# Engineering an antibody Fv against an MSS4 homolog

Target, the guanine nucleotide exchange factor MSS4 homolog from Gamasina: MSTEIVRDGKNKFQIQCPHCSSRILCEQTGAYLKQEMQVPKPDCVEETFETLEEFWKVESLMTFENIGMTKPSPSGVRYLTCCDCERGPLGIFDSPNDTAFVAIARVKNEPDSK

Starting Fv, with heavy (HC) and light (LC) chains each numbered sequentially: VH: EVQLVESGGGLVKPGGSLKLSCTASGFEFSYNAMSWVRQTPEKRLEWVAFIKAKTQKKYYPDTVKGRFTISRDNAENTLYLQMSSLKSEDTAIYYCARATILGILYWGLGTTLTVSS VL: DIQMTQSPSSLSASLGGRVTITCKASQDIYNYLAWYQHKPGKGPRLLIHYSSKLLPGIPSRFSGSGSGRDYSFSISNLEPEDVATYYCLQAYEGYSFGAGTKLELK

Predicted structure:
């Protein structure tokens, strides 16, 4: 349980890009979700995946302050990126349901100066 | 409570220059990509500039590229559009806008530019 | 560039009636389509994003649908405040607007 970063089932703190600190989500806008999903590994020449287990679920892309997205793969899958610095993948986008899953392992979940 | 207030519009002769400003409040301006969109006298909407929040990378359509420059002052919550080599086709109401992956979330009130001799 | 063909250019309808506006994209836009209401003297107002999702506070008599290249916007139970010009916007690759539809009451 990530009680240090979760309050009332949502992100306790704003969520920021780990590379440029651009704000991805305001506090209390993403729902904590523990669910296994395959996410592409960052900085790999060929597309390879890892299993991640913790996400901020966001049910409308309009909730994001600063999010970007890959073009659809041949299979139609899209991945989240930072709109500002364009780095990622930060998570997964489920196009049929307009639902985004921000990987907790791929973002800043709390202020730097604790 | 979100407010985007444009200013600096007016009457300019062809070939002239003008700088538009937009002050923002009610949201964290420095974390948000911004855009300028214009409405022509024929009531068409046309995107004219886009700027990212932190990297401040800028994008323009071919119709204005090289003539218009978008910029921002994140400390003053202010967006700018510097326009030069103005043509009659640039006559429009110019809107300051908060841009997102899904389109424009908030629009300002607009400021009018008229380019005529 | 993605071209958006919006029709009709104008509509006239009675109070309490229903109208439908369409936009067709020159390529697939994967539901990255928004609908705006624009009244003179104000900035446009976002009504619907992602083809069919109403923003909070927008009455349910507004609706949107479609996929691929073909999208529709409807207003049911028309009210006097619905007199406006309506625009679609694709946000899949850059921004492109439809030409607009002016709605008037009979």
């Amino acid at each position: 349980m990530s009680t240090e970063i979760v309050r009332d089932g949502k992100n306790k703190f704003q969520i920021q890009c780990p590379h440029c600190s651009s704000r991805i989500l305001c506090e209390q806008t993403g729902a904590y979700l523990k669910q296994e999903m395959q996410v592409p590994k960052p900085d790999c020449v060929e597309e390879t995946f890892e299993t991640l287990e913790e996400f901020w679920k966001v049910e409308s892309l309009m909730t994001f302050e600063n999010i970007g997205m890959t073009k659809p793969s041949p299979s139609g899958v899209r991945y989240l990126t930072c709109c500002d610095c364009e780095r990622g993948p930060l998570g997964i986008f489920d196009s049929p349901n307009d639902t985004a899953f921000v990987a907790i392992a791929r973002v800043k979940n709390e202020p730097d100066s604790k | 409570e979100v407010q985007l207030v444009e200013s600096g519009g007016g009457l300019v002769k062809p070939g002239g220059s003008l700088k538009l400003s937009c002050t923002a409040s009610g949201f964290e301006f420095s974390y948000n990509a911004m855009s300028w969109v214009r409405q022509t006298p024929e009531k068409r909407l046309e995107w004219v500039a886009f700027i990212k929040a932190k990297t401040q990378k800028k994008y323009y359509p071919d119709t204005v590229k090289g003539r218009f420059t978008i910029s921002r002052d994140n400390a003053e919550n202010t967006l700018y559009l510097q326009m030069s080599s103005l043509k009659s086709e640039d006559t429009a109401i110019y809107y300051c806008a908060r841009a997102t992956i899904l389109g424009i979330l908030y629009w300002g009130l607009g400021t009018t530019l008229t380019v005529s001799s | 560039d993605i071209q958006m063909t919006q029709s009709p250019s104008s509509l006239s309808a009675s109070l309490g009636g229903r109208v439908t506006i369409t936009c067709k994209a020159s390529q697939d836009i994967y539901n990255y389509l928004a609908w705006y209401q624009h009244k003179p003297g104000k900035g446009p107002r976002l009504l619907i994003h992602y083809s069919s999702k109403l923003l909070p506070g927008i009455p349910s008599r507004f609706s949107g649908s479609g996929s691929g290249r073909d999208y529709s916007f409807s207003i049911s139970n028309l009210e006097p405040e619905d007199v406006a010009t309506y625009y679609c916007l694709q946000a899949y690759e850059g921004y492109s607007f439809g030409a607009g539809t002016k709605l008037e009451l009979k």

All structures and binding outcomes here come from computation, not from measurement.

## Step 1: HC Y31L

HC Tyr31, in CDR-H1, rests against target Arg23. Replacing it with leucine is predicted to impair binding severely. The variant cannot be placed reliably on the target, which suggests that the flat aromatic ring provides support that leucine cannot.

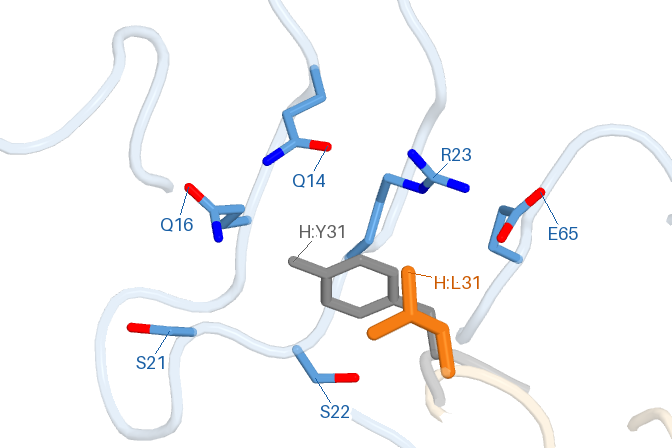
HC Y31L near target Arg23, with the old side chain gray, the new one orange and target residues blue. Here and below, any dashes link polar atoms that lie close in one sampled model; the description keeps to bonds found in a majority of the models.

## Step 2: HC L102V and LC Y32D

HC Leu102 in CDR-H3 contacts target Leu61 and Met62, while LC Tyr32 in CDR-L1 hydrogen-bonds to target Arg78. Predicted affinity increases greatly, and this variant becomes the current lead. Valine keeps the hydrophobic contacts, aspartate forms a salt bridge with Arg78, and LC Leu55 now reaches Met62. Charge pairing plausibly helps, although neither replacement is tested alone.

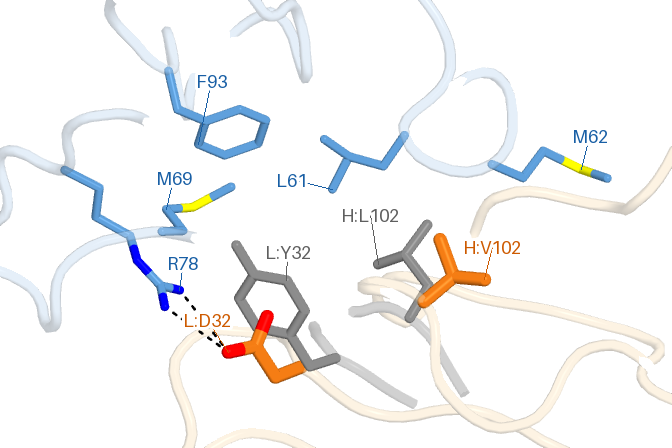
HC L102V and LC Y32D with target Leu61, Met62 and Arg78.

## Step 3: HC Y59N and R98L

HC Tyr59 in CDR-H2 hydrogen-bonds to target Glu86; HC Arg98 in CDR-H3 only grazes target Phe64 and Glu65. Predicted affinity is essentially unchanged, so the lead stays. Neither new residue holds a contact, but HC Lys57 pairs with Glu86, perhaps compensating.

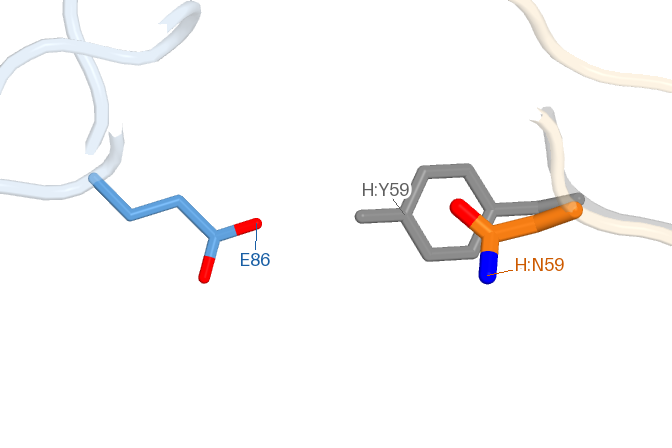
HC Y59N beside target Glu86.

## Step 4: HC N32H

HC Asn32, in CDR-H1, lightly brushes target Glu65 and Asn66. With histidine, the modelled interaction is about as strong, and the replacement is not kept. Histidine hydrogen-bonds to the side chain and backbone of Glu65, but these bonds may merely repay the cost of displacing water.

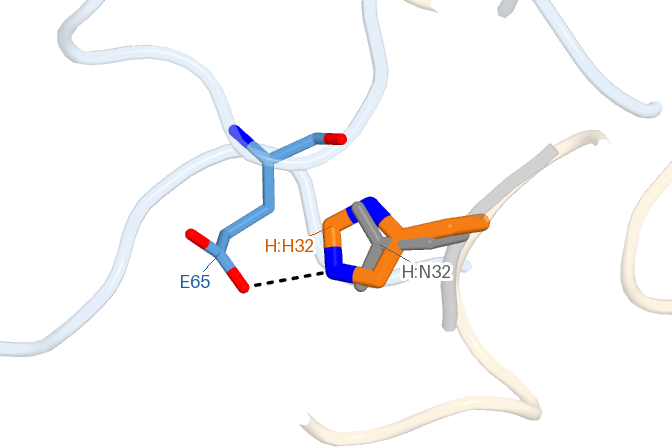
HC N32H beside target Glu65.

## Step 5: HC A53R and K54E

In CDR-H2, HC Ala53 skims target Asn66 and Asp84, while HC Lys54 lies along target Cys20 to Ser22 and bonds through its backbone to Asp84. The modelled interface deteriorates sharply. Arginine gains a salt bridge with Asp84, but glutamate scarcely reaches the target and HC Thr55 loses most of its hold on Asp84. Charge repulsion or crowding may displace the loop.

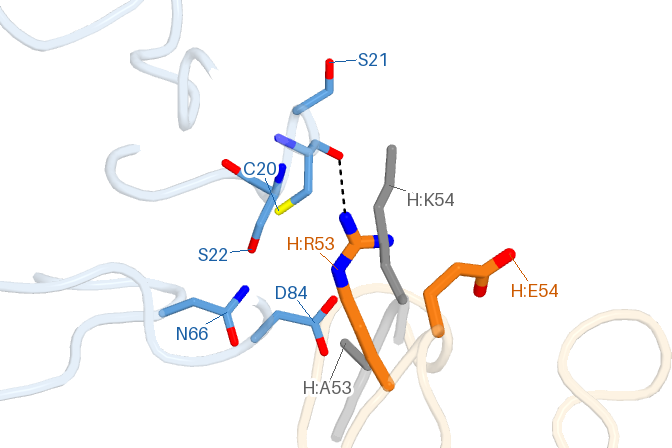
HC A53R and K54E near target Cys20, Ser22 and Asp84.

## Step 6: HC N32K and Y59F

HC Asn32 has little contact with target Glu65, whereas HC Tyr59 bonds to target Glu86. Predicted binding hardly changes, and the lead stands. Lysine pairs with Glu65 but sits near the like charge of target Arg23, and phenylalanine lacks the hydroxyl for Glu86. Gains and losses may cancel.

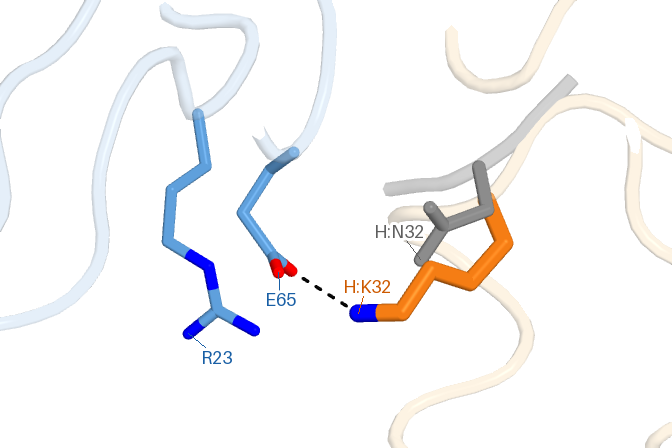
HC N32K with target Arg23 and Glu65.

## Step 7: LC Y30R and Y92K

LC Tyr30 (CDR-L1) and Tyr92 (CDR-L3) both lean on target Pro72, and Tyr92 also meets target Lys71. Predicted affinity is much lower. Arginine still touches Pro72, but the new lysine disengages and LC Glu93 loses its salt bridge to Lys71. Added positive charge probably suits this basic patch poorly.

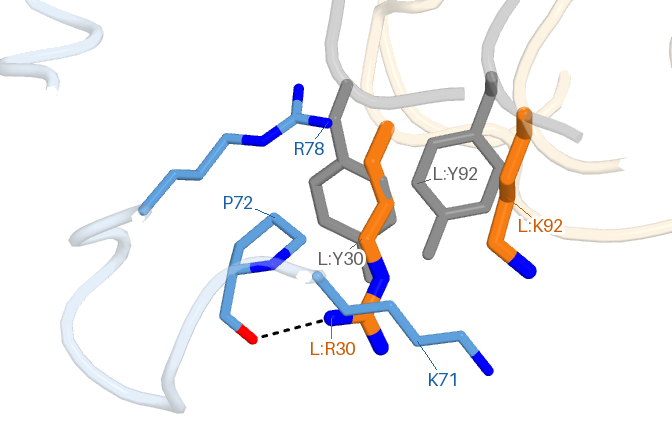
LC Y30R and Y92K near target Lys71, Pro72 and Arg78.

## Step 8: LC Y50K and E93Y

LC Tyr50 in CDR-L2 contacts target Phe93 and Asp98; LC Glu93 in CDR-L3 pairs with target Lys71. The modelled interaction holds level, and neither replacement is retained. Lysine touches target Leu61 and Asp98 but approaches positive Arg78, while tyrosine gives up the salt bridge. The contacts do not explain why this costs so little.

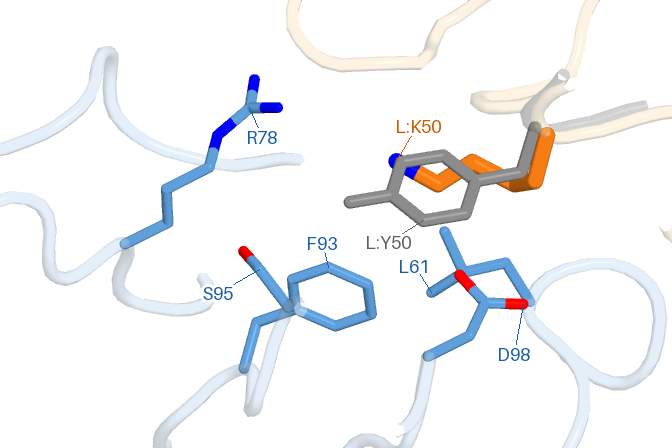
LC Y50K among target Leu61, Arg78, Phe93 and Asp98.

## Step 9: HC N32H and LC K53R

HC Asn32 grazes target Glu65, and LC Lys53 in CDR-L2 touches target Asp98 and the Glu59 backbone. Predicted affinity stays similar, leaving the lead in place. Histidine again bonds to Glu65, and arginine forms a salt bridge with Asp98. LC Tyr50 trades Asp98 for target Ser95, so contacts may simply be redistributed.

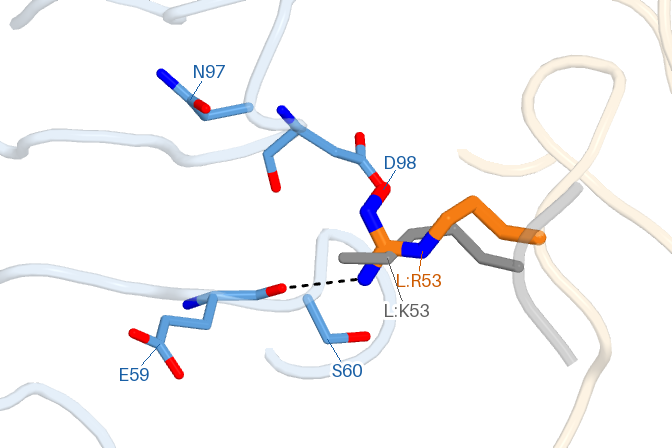
LC K53R near target Glu59 and Asp98.

## Step 10: HC A53S

HC Ala53 makes only glancing contact with target Asn66 and Asp84. Serine is predicted to leave binding much the same and is not adopted. It hydrogen-bonds to Asp84, which neighboring residues already engage, so another partner probably adds little.

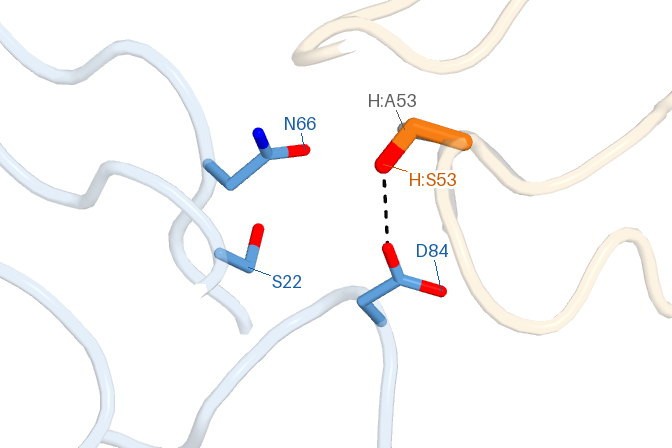
HC A53S near target Asn66 and Asp84.

## Step 11: HC N32M and LC Y92W

HC Asn32 sits at the edge of target Glu65, and LC Tyr92 covers target Lys71 and Pro72. The modelled interaction gets weaker. Methionine contacts Glu65 and tryptophan extends to target Arg78, but LC Glu93 separates from Lys71. Step 8 tolerates losing that salt bridge, so a poor fit of either larger residue may contribute.

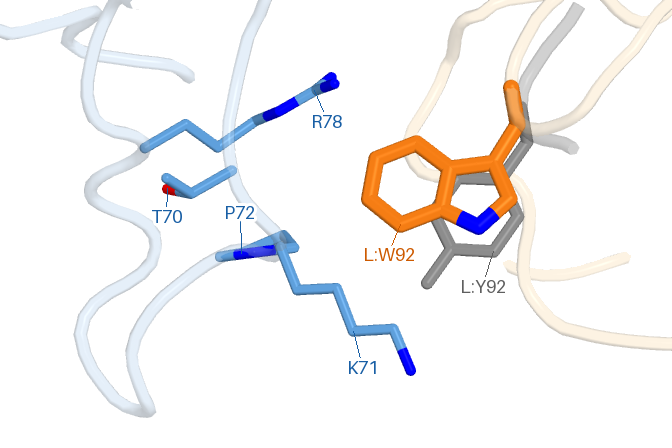
LC Y92W with target Lys71, Pro72 and Arg78.

## Step 12: LC L55V

LC Leu55, in CDR-L2, touches target Met62. Shortening it to valine is predicted to improve binding, and the variant becomes the current lead. Valine meets the same methionine, so the contacts offer no clear explanation; its compact, less flexible side chain may fit more easily.

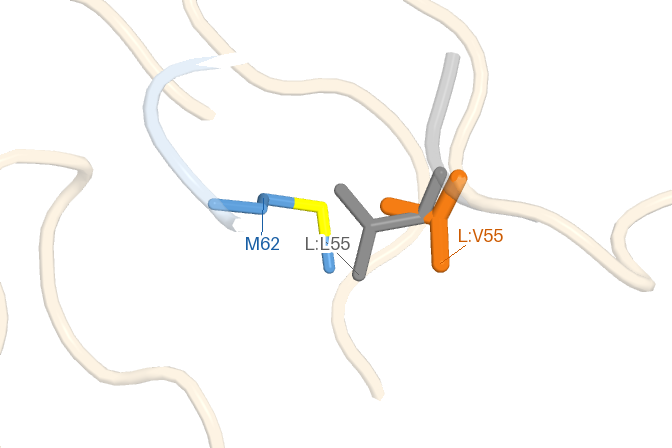
LC L55V beside target Met62.

## Step 13: HC Y31T and I101G

HC Tyr31 lies against target Arg23, while HC Ile101 in CDR-H3 covers target Leu61, Ile67 and Gly68. Predicted affinity decreases. Threonine retains Arg23 and bonds to target Glu65, but glycine makes little contact and HC Val102 loses target Met62. Reduced hydrophobic burial, loss of the ring, or both could be responsible.

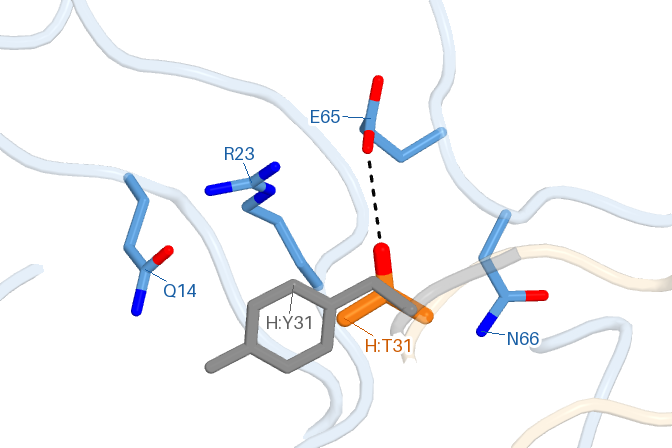
HC Y31T near target Arg23 and Glu65.

## Step 14: HC V102S and LC E93K

HC Val102 nestles against target Leu61 and Met62, and LC Glu93 pairs with target Lys71. Together, the replacements are predicted to impair binding. Serine exchanges nonpolar contact for a bond to the Met62 backbone, and lysine finds no lasting partner. Both lost packing and repulsion from Lys71 are plausible causes.

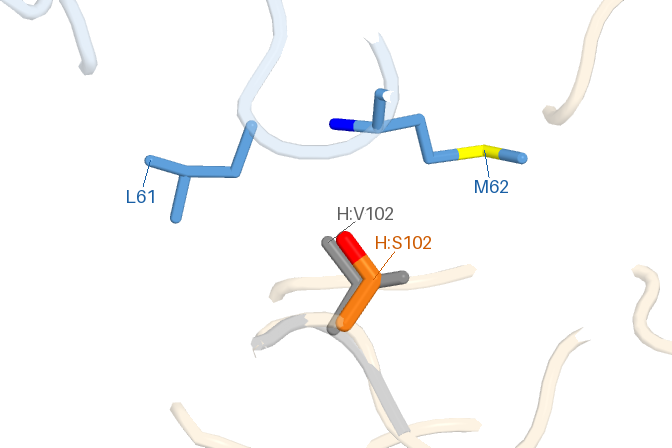
HC V102S beside target Leu61 and Met62.

## Step 15: HC Y31W and T100N

HC Tyr31 contacts target Arg23 and, through its backbone, Asn66; HC Thr100 in CDR-H3 has no stable target partner. The modelled interface improves, and both replacements join the current lead. Tryptophan keeps those contacts and adds target Ser22, while HC Glu28 pairs with Arg23. Asparagine hydrogen-bonds to the target backbone at Leu61, Met62 and Phe64. The broader ring, the amide or both may account for the gain.

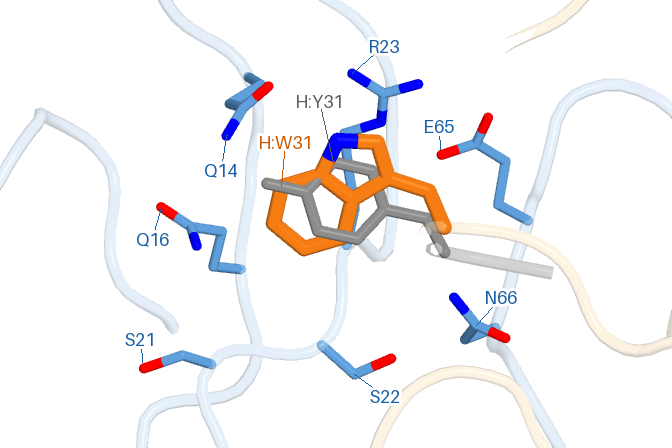
HC Y31W near target Ser22, Arg23 and Asn66.

## Step 16: HC T55V and Y59V

In CDR-H2, HC Thr55 hydrogen-bonds to target Asp84 and HC Tyr59 to target Glu86. Predicted affinity is comparable, so the lead remains. HC Val55 keeps its packing and its own backbone bond to Asp84, while HC Val59 loses contact. Both hydroxyls appear dispensable in this combination.

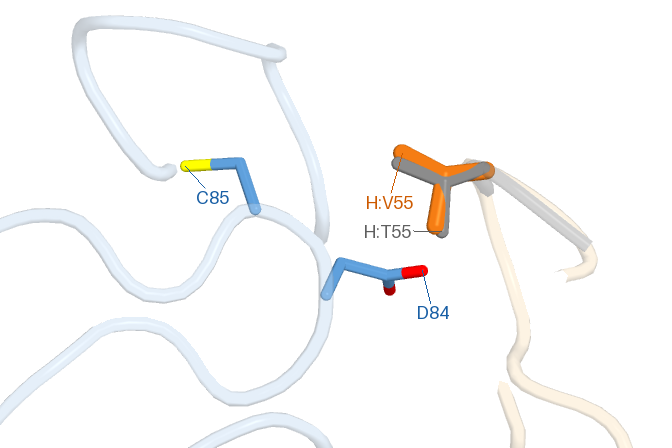
HC T55V beside target Asp84 and Cys85.

## Step 17: LC Y30P and K53H

LC Tyr30 rests on target Pro72, and LC Lys53 bonds to the backbone of target Glu59. The modelled interaction shows no clear change, and the pair is set aside. Proline preserves the Pro72 contact and histidine bonds to target Asp98 instead, apparently an even exchange.

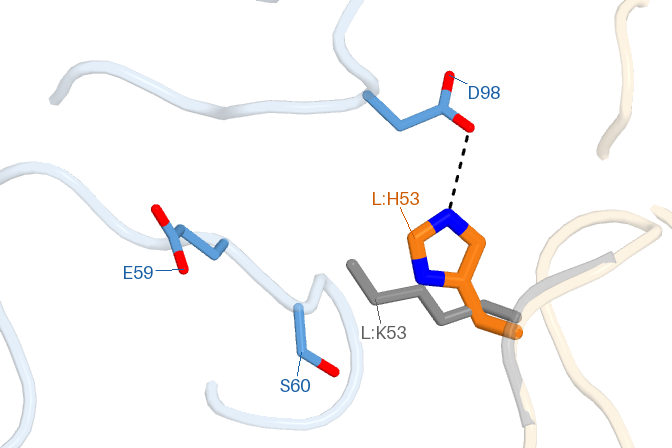
LC K53H near target Glu59 and Asp98.

## Step 18: HC T55V and R98H

HC Thr55 grips target Asp84, while HC Arg98 just reaches target Glu65. Predicted affinity is lower. Valine again lacks the hydroxyl bonds, histidine holds no contact, and HC Lys54 loses packing against target Ser22 and Asp84. Since T55V is tolerated in step 16 and R98L in step 3, histidine itself or this particular pairing may be responsible.

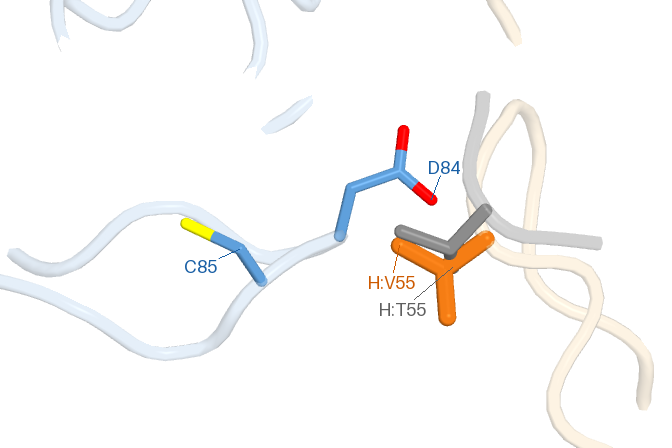
HC T55V with target Asp84 and Cys85.

## The final design and what the target favors

The best design is the lead from step 15, carrying HC Y31W, T100N and L102V with LC Y32D and L55V. Its interface is modelled confidently, and its predicted affinity is much higher than at the start.

Final sequence: VH: EVQLVESGGGLVKPGGSLKLSCTASGFEFSWNAMSWVRQTPEKRLEWVAFIKAKTQKKYYPDTVKGRFTISRDNAENTLYLQMSSLKSEDTAIYYCARANIVGILYWGLGTTLTVSS VL: DIQMTQSPSSLSASLGGRVTITCKASQDIYNDLAWYQHKPGKGPRLLIHYSSKLVPGIPSRFSGSGSGRDYSFSISNLEPEDVATYYCLQAYEGYSFGAGTKLELK

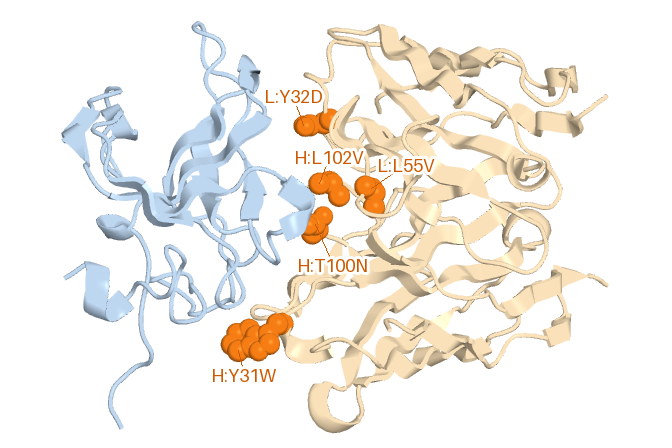
The final complex, with the target pale blue, the binder pale orange and the replaced side chains as orange spheres.

Around target Leu61, Met62 and Ile67, the predictions favor branched hydrophobic residues, HC Ile101, HC Val102 and LC Val55, with an amide at HC 100 to engage the target backbone. They favor a large aromatic at HC 31 against target Arg23 and tyrosine at LC 92 against target Pro72. The favored design also matches charges: LC Asp32 and Glu93 face target Arg78 and Lys71, while HC Lys52 and Lys54 border the target's acidic Asp84 to Glu86 loop. Many of these preferences rest on paired replacements.

The predictions argue against leucine at HC 31, and against combinations that strip hydrophobic side chains from CDR-H3, put lysine at LC 92 or 93, or bring bulk and negative charge to HC 53 and 54. Extra hydrogen bonds from HC 32 or 53 offer little predicted benefit on their own.